Biochemist: The target is a MarR family transcriptional regulator from Halobacteria: MTDSNDEPEWLTDTDKDVLRVLGTELVLSPSIIAENTDHSRVSISRRLNTLQAGGLVEKVDRGKYRITYDGFEIVSEPAETPDDISPDE

The starting antibody Fv, numbered sequentially along each chain, is: VH: QVQLQESGPGLVAPSQSLSITCTVSGFDRIHRRINWVRQPPGKGLEWLGMIGFWGTTDYNSALKSRLSISKDNSKSQVFLKMNSLHTDDTARYYCARPRFNRLAYWGQGTTVTVSS VL: DIVLTQSPASLSASVGETVTITCRASGNIEVFIAWYQQKQGKSPQLLVYYTDKLDDGVPSRFSGSGSGTQYSLKINSLQPDDFGSYYCQHSDGTITFGGGTKLEIK

In silico complex, binder last:
Amino acid sequence: MTDSNDEPEWLTDTDKDVLRVLGTELVLSPSIIAENTDHSRVSISRRLNTLQAGGLVEKVDRGKYRITYDGFEIVSEPAETPDDISPDE
Amino acid sequence: QVQLQESGPGLVAPSQSLSITCTVSGFDRIHRRINWVRQPPGKGLEWLGMIGFWGTTDYNSALKSRLSISKDNSKSQVFLKMNSLHTDDTARYYCARPRFNRLAYWGQGTTVTVSS
Amino acid sequence: DIVLTQSPASLSASVGETVTITCRASGNIEVFIAWYQQKQGKSPQLLVYYTDKLDDGVPSRFSGSGSGTQYSLKINSLQPDDFGSYYCQHSDGTITFGGGTKLEIK
């Protein structure tokens, strides 16, 4: 299932920044995401539409977004040693 | 590995409600995103709606007023309810689990017949 | 909502032929087209995602392509096992299917 090319080719650097912020698993708005990145709210809103269409985030209410499991896997880092592997892996 | 199985009533009278259960099994404890798709006899696939990992639902706009999707995480079950049934609601009903934005895993489906 | 218009609705072809099924979107869609095969009496099975990526185990004689509003599934060197129905699918947070193409092999 997983290989070195599992990351979707269409992801931009902006998308990865959005996913990093949403990797906290908090419900966030485009404005909050913009405050925590170097991107405008308009750019964030546009990428959130694409990320939702791509299955990496989900809208949980009007103007409120949360990362999906697939999105979280994009931004997750593997444990540095086997003994520290996260339970959610 | 992920497996899905639909369980439904078989035969239902018009104007009544339909309830179908999707039971999800496998080792992935956190994949609770489930889509519902139906297929009338001899016709194409129609997306009905979904429930996301966090419990948010979304529905086919043409059917939204009659649909409700819910889940019970403790039983790994997702439920589809459709009210005010018509004979046109006769179909095979599938649940399906996505990978990203495509439906990678499908149940075998359960046939529901709506008949007087 | 995006509407997908799939053509042809039905198609007959001989083993060994190459066929192309098209899917036209009512507005621009990015890469988010998938294709499914459904054999009679069976559940749909994913063939192609992200326009042109083959799902695991799908023979290389299947290929997807397209951009903008026009997308295609091509089947080279048809085999007897390829008969059935084919559906395109778009996602934008919700899911839309094309009307389907029934492929009959002579």

Structural biologist: Every structure here is computed, and every verdict on binding is a prediction from a modelled interface, not a measurement.

Biochemist: Is the antibody a worse binder after heavy-chain R32H?

Structural biologist: No, it is predicted to bind better, and this variant becomes the working design. Neither side chain at this CDR-H1 position holds a steady target contact, so the effect is probably indirect. The pose shifts, and heavy-chain T56 now packs against target E58 and makes a backbone hydrogen bond to it.

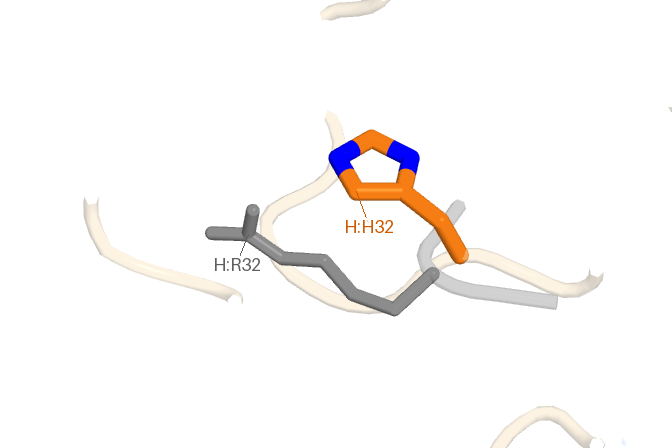
Heavy-chain R32H, with the old side chain gray and the new orange; target residues, blue in these close-ups, are too distant to appear. Only one of the repeated predictions is pictured each time, with dashes for its possible hydrogen bonds; the text counts only contacts that most of the models share.

Biochemist: Could heavy-chain F100L boost binding?

Structural biologist: No, the prediction is weaker binding. In CDR-H3, the phenylalanine lies against target P8, L56, D70 and I74, with a backbone hydrogen bond to D70. Leucine keeps only the D70 packing, perhaps being too small to span this largely nonpolar patch. The pose moves, and heavy-chain N101 loses its hydrogen bond to the target A53 backbone.

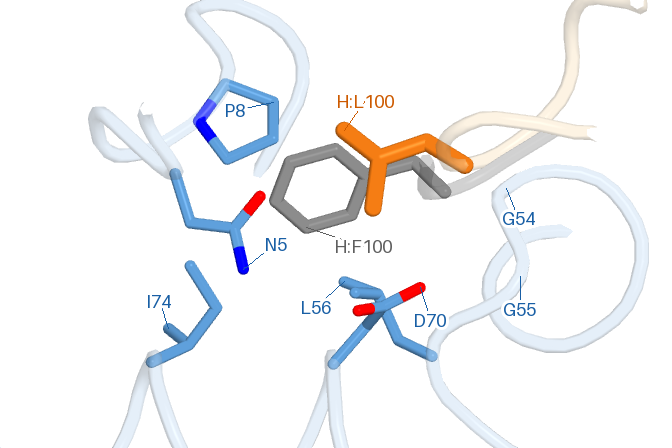
Heavy-chain F100L among target P8, L56, D70 and I74.

Biochemist: How would you characterise heavy-chain F53I?

Structural biologist: Predicted binding is essentially unchanged, so phenylalanine stays. Both residues at this CDR-H2 position make a backbone hydrogen bond to target E58 and rest on Y69, and isoleucine also reaches T68. The ring seems unnecessary here.

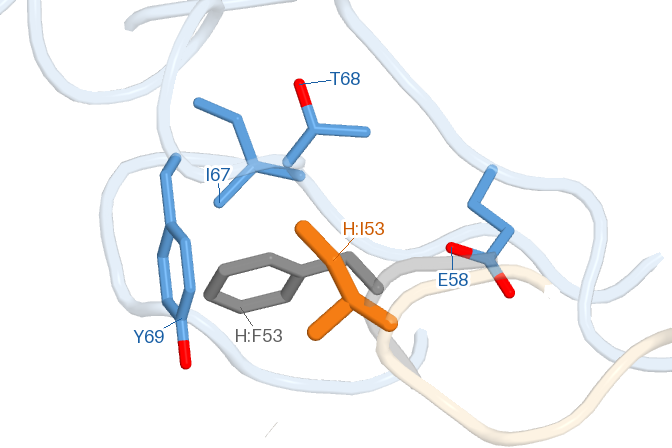
Heavy-chain F53I beside target E58, T68 and Y69.

Biochemist: Would heavy-chain F100R mature affinity?

Structural biologist: No, it erodes predicted affinity. Arginine keeps the contacts with target L56 and D70 but loses P8 and I74, and forms no salt bridge. Heavy-chain T56 picks up target V60, while heavy-chain N101 again loses its bond to A53. A flexible, charged side chain seems a poor substitute for the ring.

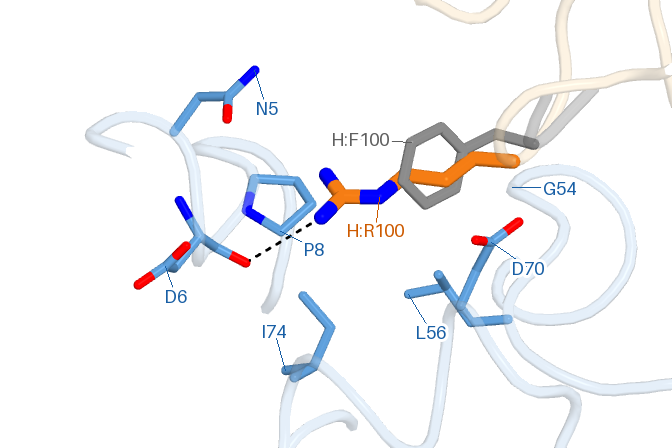
Heavy-chain F100R near target P8, L56, D70 and I74.

Biochemist: Could light-chain D92P cost the antibody some grip?

Structural biologist: Yes, the predicted grip loosens drastically. The CDR-L3 aspartate only grazes target A53, and the proline variant cannot be placed reliably on the target. Proline restricts the backbone and lacks an amide hydrogen, so it may distort the loop.

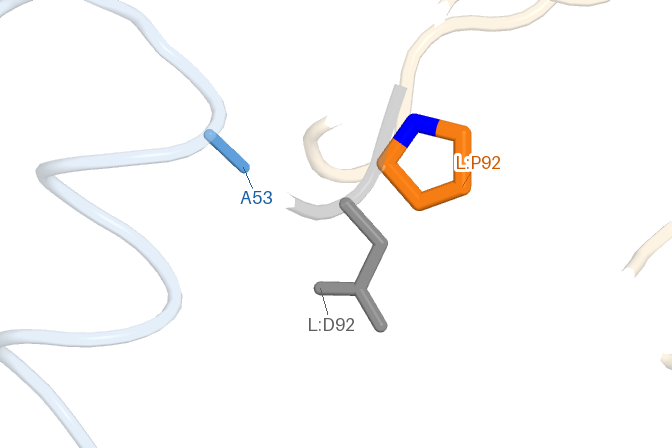
Light-chain D92P near target A53.

Biochemist: Is binding worse with heavy-chain F100A+N101T?

Structural biologist: Yes, it is predicted to be far worse, with no trustworthy binding arrangement. The swaps remove the ring spanning target P8, L56, D70 and I74, along with the asparagine that hydrogen-bonds to A53 and packs against A53 and G54. Their shares of the damage cannot be separated.

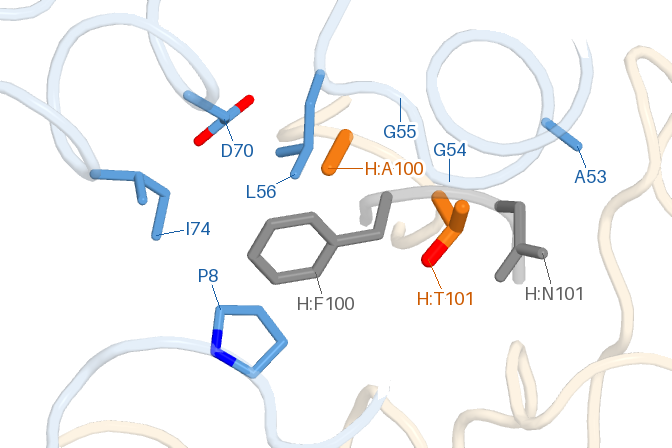
Heavy-chain F100A+N101T with target A53, G54, L56, D70 and I74.

Biochemist: Might heavy-chain W54T strengthen binding?

Structural biologist: No, binding is expected to stay level, and tryptophan remains. It covers target E58, V60 and R66 and hydrogen-bonds to E58 and the I67 backbone. Threonine manages only a bond to E58 and packing on V60. As the pose shifts, heavy-chain F53 trades target Y69 for R66, heavy-chain T56 trades its E58 bonds for one to V60, and light-chain Y50 bonds to target G54. That rearrangement may compensate.

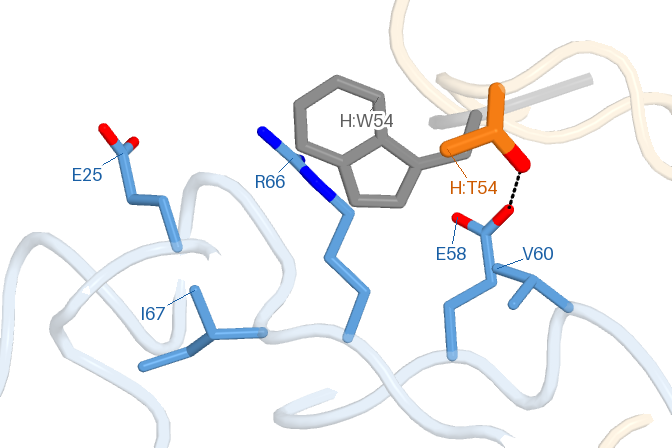
Heavy-chain W54T alongside target E58, V60, R66 and I67.

Biochemist: What is the outcome of light-chain F32V?

Structural biologist: Predicted binding is about the same, and the swap is not kept. The CDR-L1 ring sits against target W10, T50, A53 and G54, whereas valine has no lasting contact, and the heavy-chain N101 bond to A53 goes too. In the shifted pose, light-chain E30 gains a salt bridge to target R47 and packs on T50, and light-chain V31 meets A53, plausibly offsetting the losses.

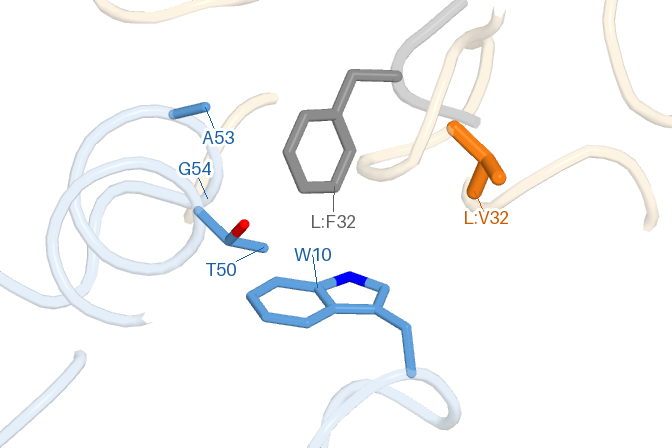
Light-chain F32V facing target W10, T50, A53 and G54.

Biochemist: Is heavy-chain G52R + light-chain G93R an affinity-maturing change?

Structural biologist: No, modelled affinity falls. The glycines only brush target E58 and A53, respectively. Heavy-chain R52 packs against E58 without a salt bridge, and light-chain R93 skims target Q52. The pose changes, and despite some new contacts, CDR-H2 loses its packing on target Y69 and hydrogen bonds to I67 and E58. The added bulk may displace that loop, though neither swap can be singled out.

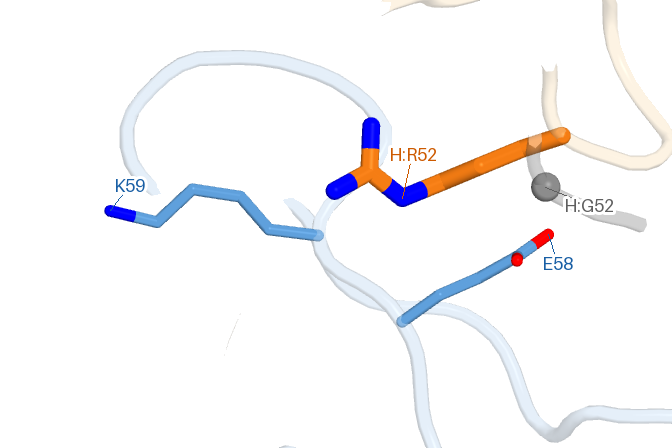
Heavy-chain G52R beside target E58 and K59.

Biochemist: Could heavy-chain R33A loosen the grip?

Structural biologist: No, the predicted grip tightens, and this becomes the working design. The CDR-H1 arginine forms a salt bridge with target D70, while alanine makes no stable contact, so the contacts do not explain the gain. Possibly the bridge fails to repay the cost of desolvating and immobilising a long, charged side chain.

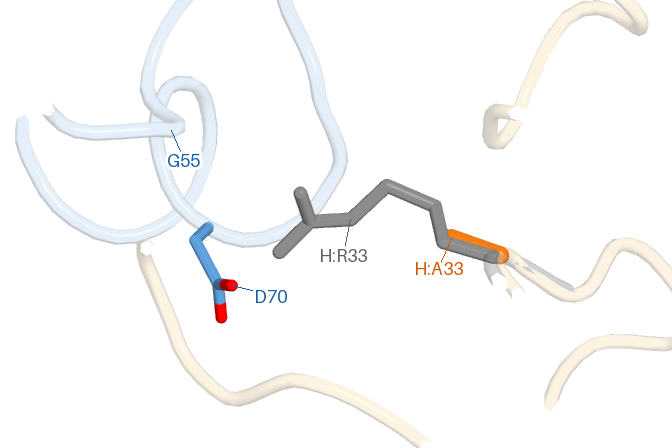
Heavy-chain R33A near target G55 and D70.

Biochemist: Does heavy-chain F100L + light-chain Y50D make a poorer binder?

Structural biologist: Yes, poorer in the prediction. Leucine holds target D70 but gives up L56 and I74. In CDR-L2, tyrosine lies on target P8 and W10, whereas aspartate hardly reaches W10. The pose shifts and heavy-chain N101 loses its A53 bond. F100L is already unfavorable alone, so the contribution of Y50D is uncertain.

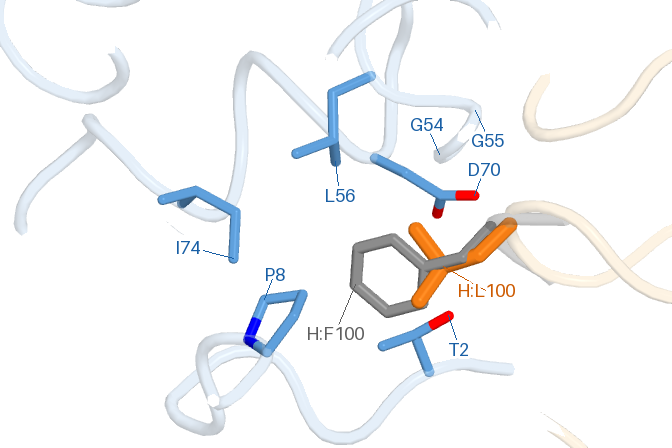
Heavy-chain F100L with target L56, D70 and I74.

Biochemist: Could heavy-chain R29M+T56R improve binding?

Structural biologist: No, it likely reduces binding in the model. R29 packs on target Y69 and P87, which methionine does not. T56 hydrogen-bonds to target E58 through both backbone and side chain, whereas arginine simply rests against K59, a like charge. The pose moves, heavy-chain F53 changes partners, and heavy-chain W54 loses its bonds to E58 and I67. Either swap could be responsible.

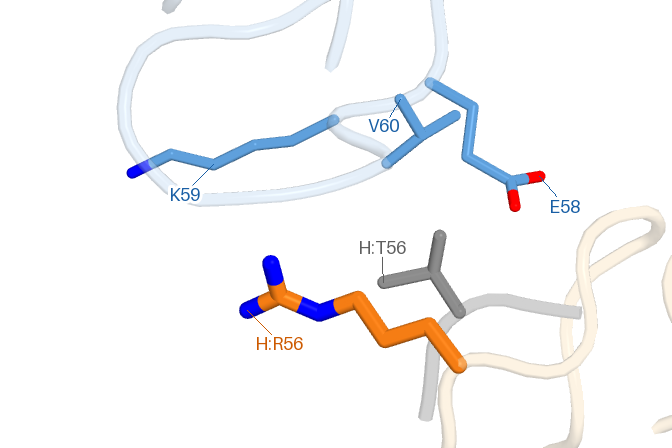
Heavy-chain T56R next to target E58, K59 and V60.

Biochemist: How does light-chain S91H fare?

Structural biologist: Predicted binding is impaired. Serine makes only glancing contact with target A53, and histidine gains a hydrogen bond to its backbone. However, heavy-chain R99 loses a salt bridge with target D6, and light-chain V31 leaves target W10. The larger side chain may disturb more than its bond is worth.

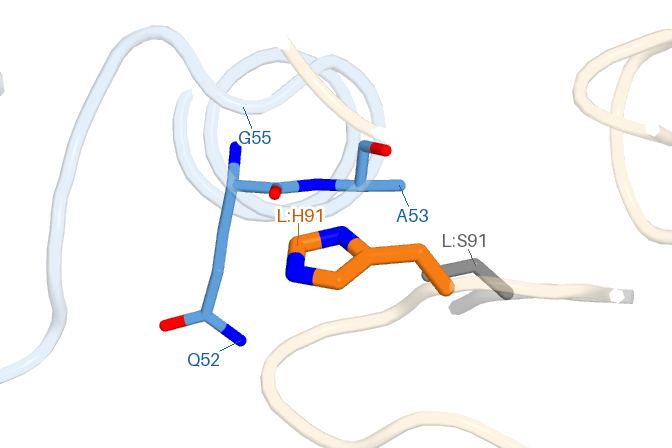
Light-chain S91H by target Q52, A53 and G55.

Biochemist: Would light-chain E30D raise affinity?

Structural biologist: No, computed affinity stays flat, so glutamate remains. It has no consistent contact in this design, and aspartate just brushes target T50. Meanwhile, heavy-chain H31 replaces heavy-chain F53 against target Y69.

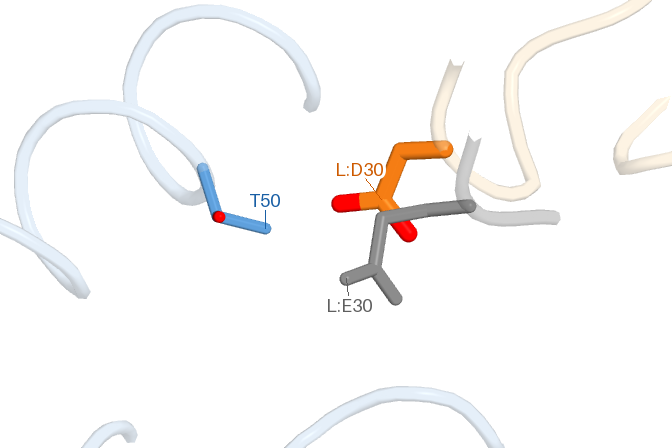
Light-chain E30D near target T50.

Biochemist: Could light-chain K53R weaken the hold?

Structural biologist: Yes, the predicted hold weakens. Both residues form a salt bridge from CDR-L2 to target E9. The heavy chain gains contacts with target Y69, D70 and I85, but its N101 loses the A53 hydrogen bond. That loss may matter, though the contacts give no clear explanation.

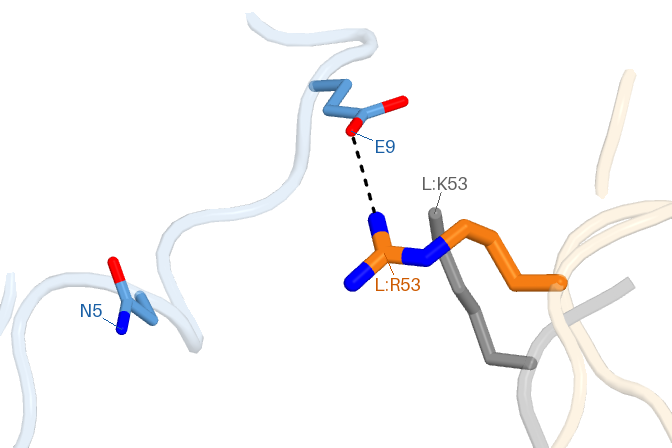
Light-chain K53R with target N5 and E9.

Biochemist: Is the antibody worse off with heavy-chain H31G+G55F?

Structural biologist: No, it is predicted to bind better, and this is the new working design. Position 31 has no steady contact either way, and position 55 only skims target E58 before and after. The gains lie elsewhere: heavy-chain N101 packs against target A53, light-chain S91 hydrogen-bonds to the A53 backbone, and light-chain Y50 hydrogen-bonds to target W10. Altered loop shape may be the reason, but neither swap can be credited alone.

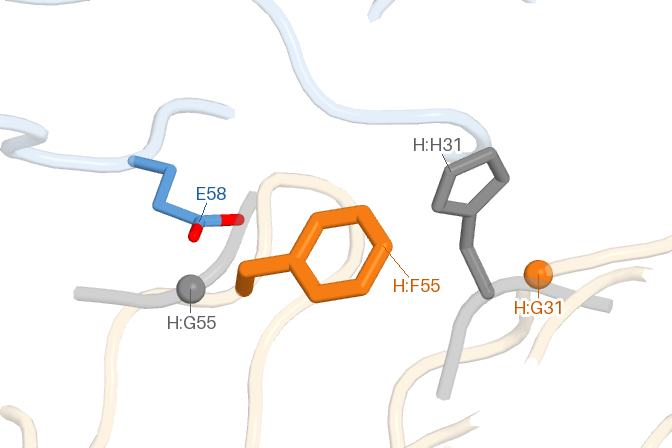
Heavy-chain H31G+G55F with target E58.

Biochemist: Could light-chain E30D boost binding in this background?

Structural biologist: No, predicted binding stays level, and glutamate is retained. It now hydrogen-bonds to target T50, which the shorter aspartate scarcely reaches, so that bond appears to contribute little.

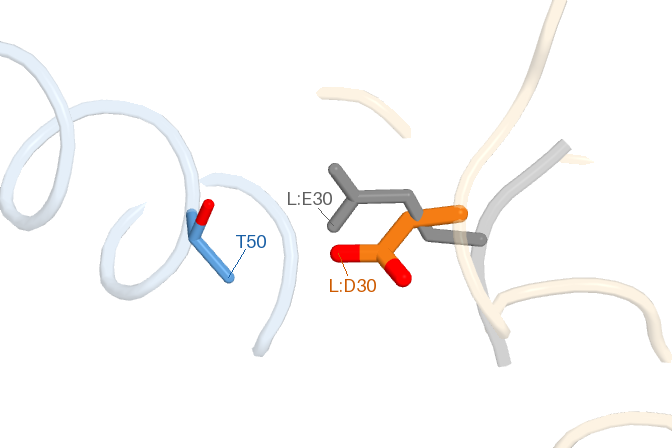
Light-chain E30D beside target T50.

Biochemist: Which design comes out best?

Structural biologist: The one carrying heavy-chain H31G+R32H+R33A+G55F. It is predicted to bind far better than the start, with moderate confidence in the interface. Its sequence is: VH: QVQLQESGPGLVAPSQSLSITCTVSGFDRIGHAINWVRQPPGKGLEWLGMIGFWFTTDYNSALKSRLSISKDNSKSQVFLKMNSLHTDDTARYYCARPRFNRLAYWGQGTTVTVSS VL: DIVLTQSPASLSASVGETVTITCRASGNIEVFIAWYQQKQGKSPQLLVYYTDKLDDGVPSRFSGSGSGTQYSLKINSLQPDDFGSYYCQHSDGTITFGGGTKLEIK

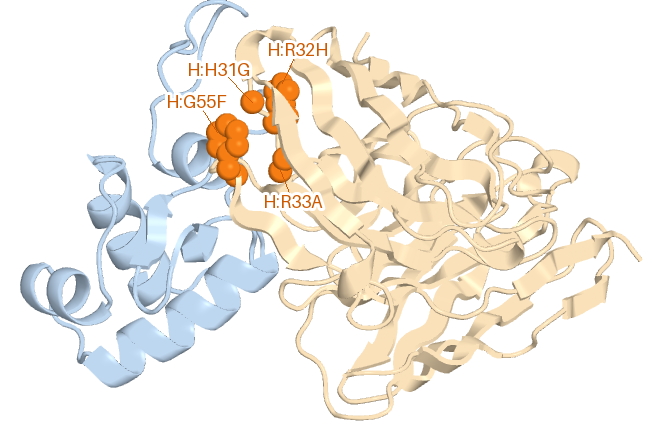
The final complex, with the target pale blue, the antibody pale orange and the changed side chains as orange spheres.

Biochemist: What does this target want from a binder?

Structural biologist: The predictions favor an aromatic ring at heavy-chain 100, spanning target P8, L56, D70 and I74, with heavy-chain N101 bonded to the A53 backbone and heavy-chain R99 paired with D70. CDR-H2 holds the target strand around E58 through hydrogen bonds from heavy-chain F53, W54 and T56, though isoleucine at 53 or threonine at 54 is tolerated. Light-chain Y50 and F32 cover target W10, with F32 replaceable by valine. Lysine is preferred at light-chain 53, opposite target E9, and small serine at light-chain 91.

The predicted gains come from positions that end up making little direct contact, including histidine and alanine in place of the arginines at heavy-chain 32 and 33. The models argue against leucine or arginine at heavy-chain 100, proline at light-chain 92, and adding arginine just because acidic residues are nearby: every variant that introduces one is predicted to bind worse.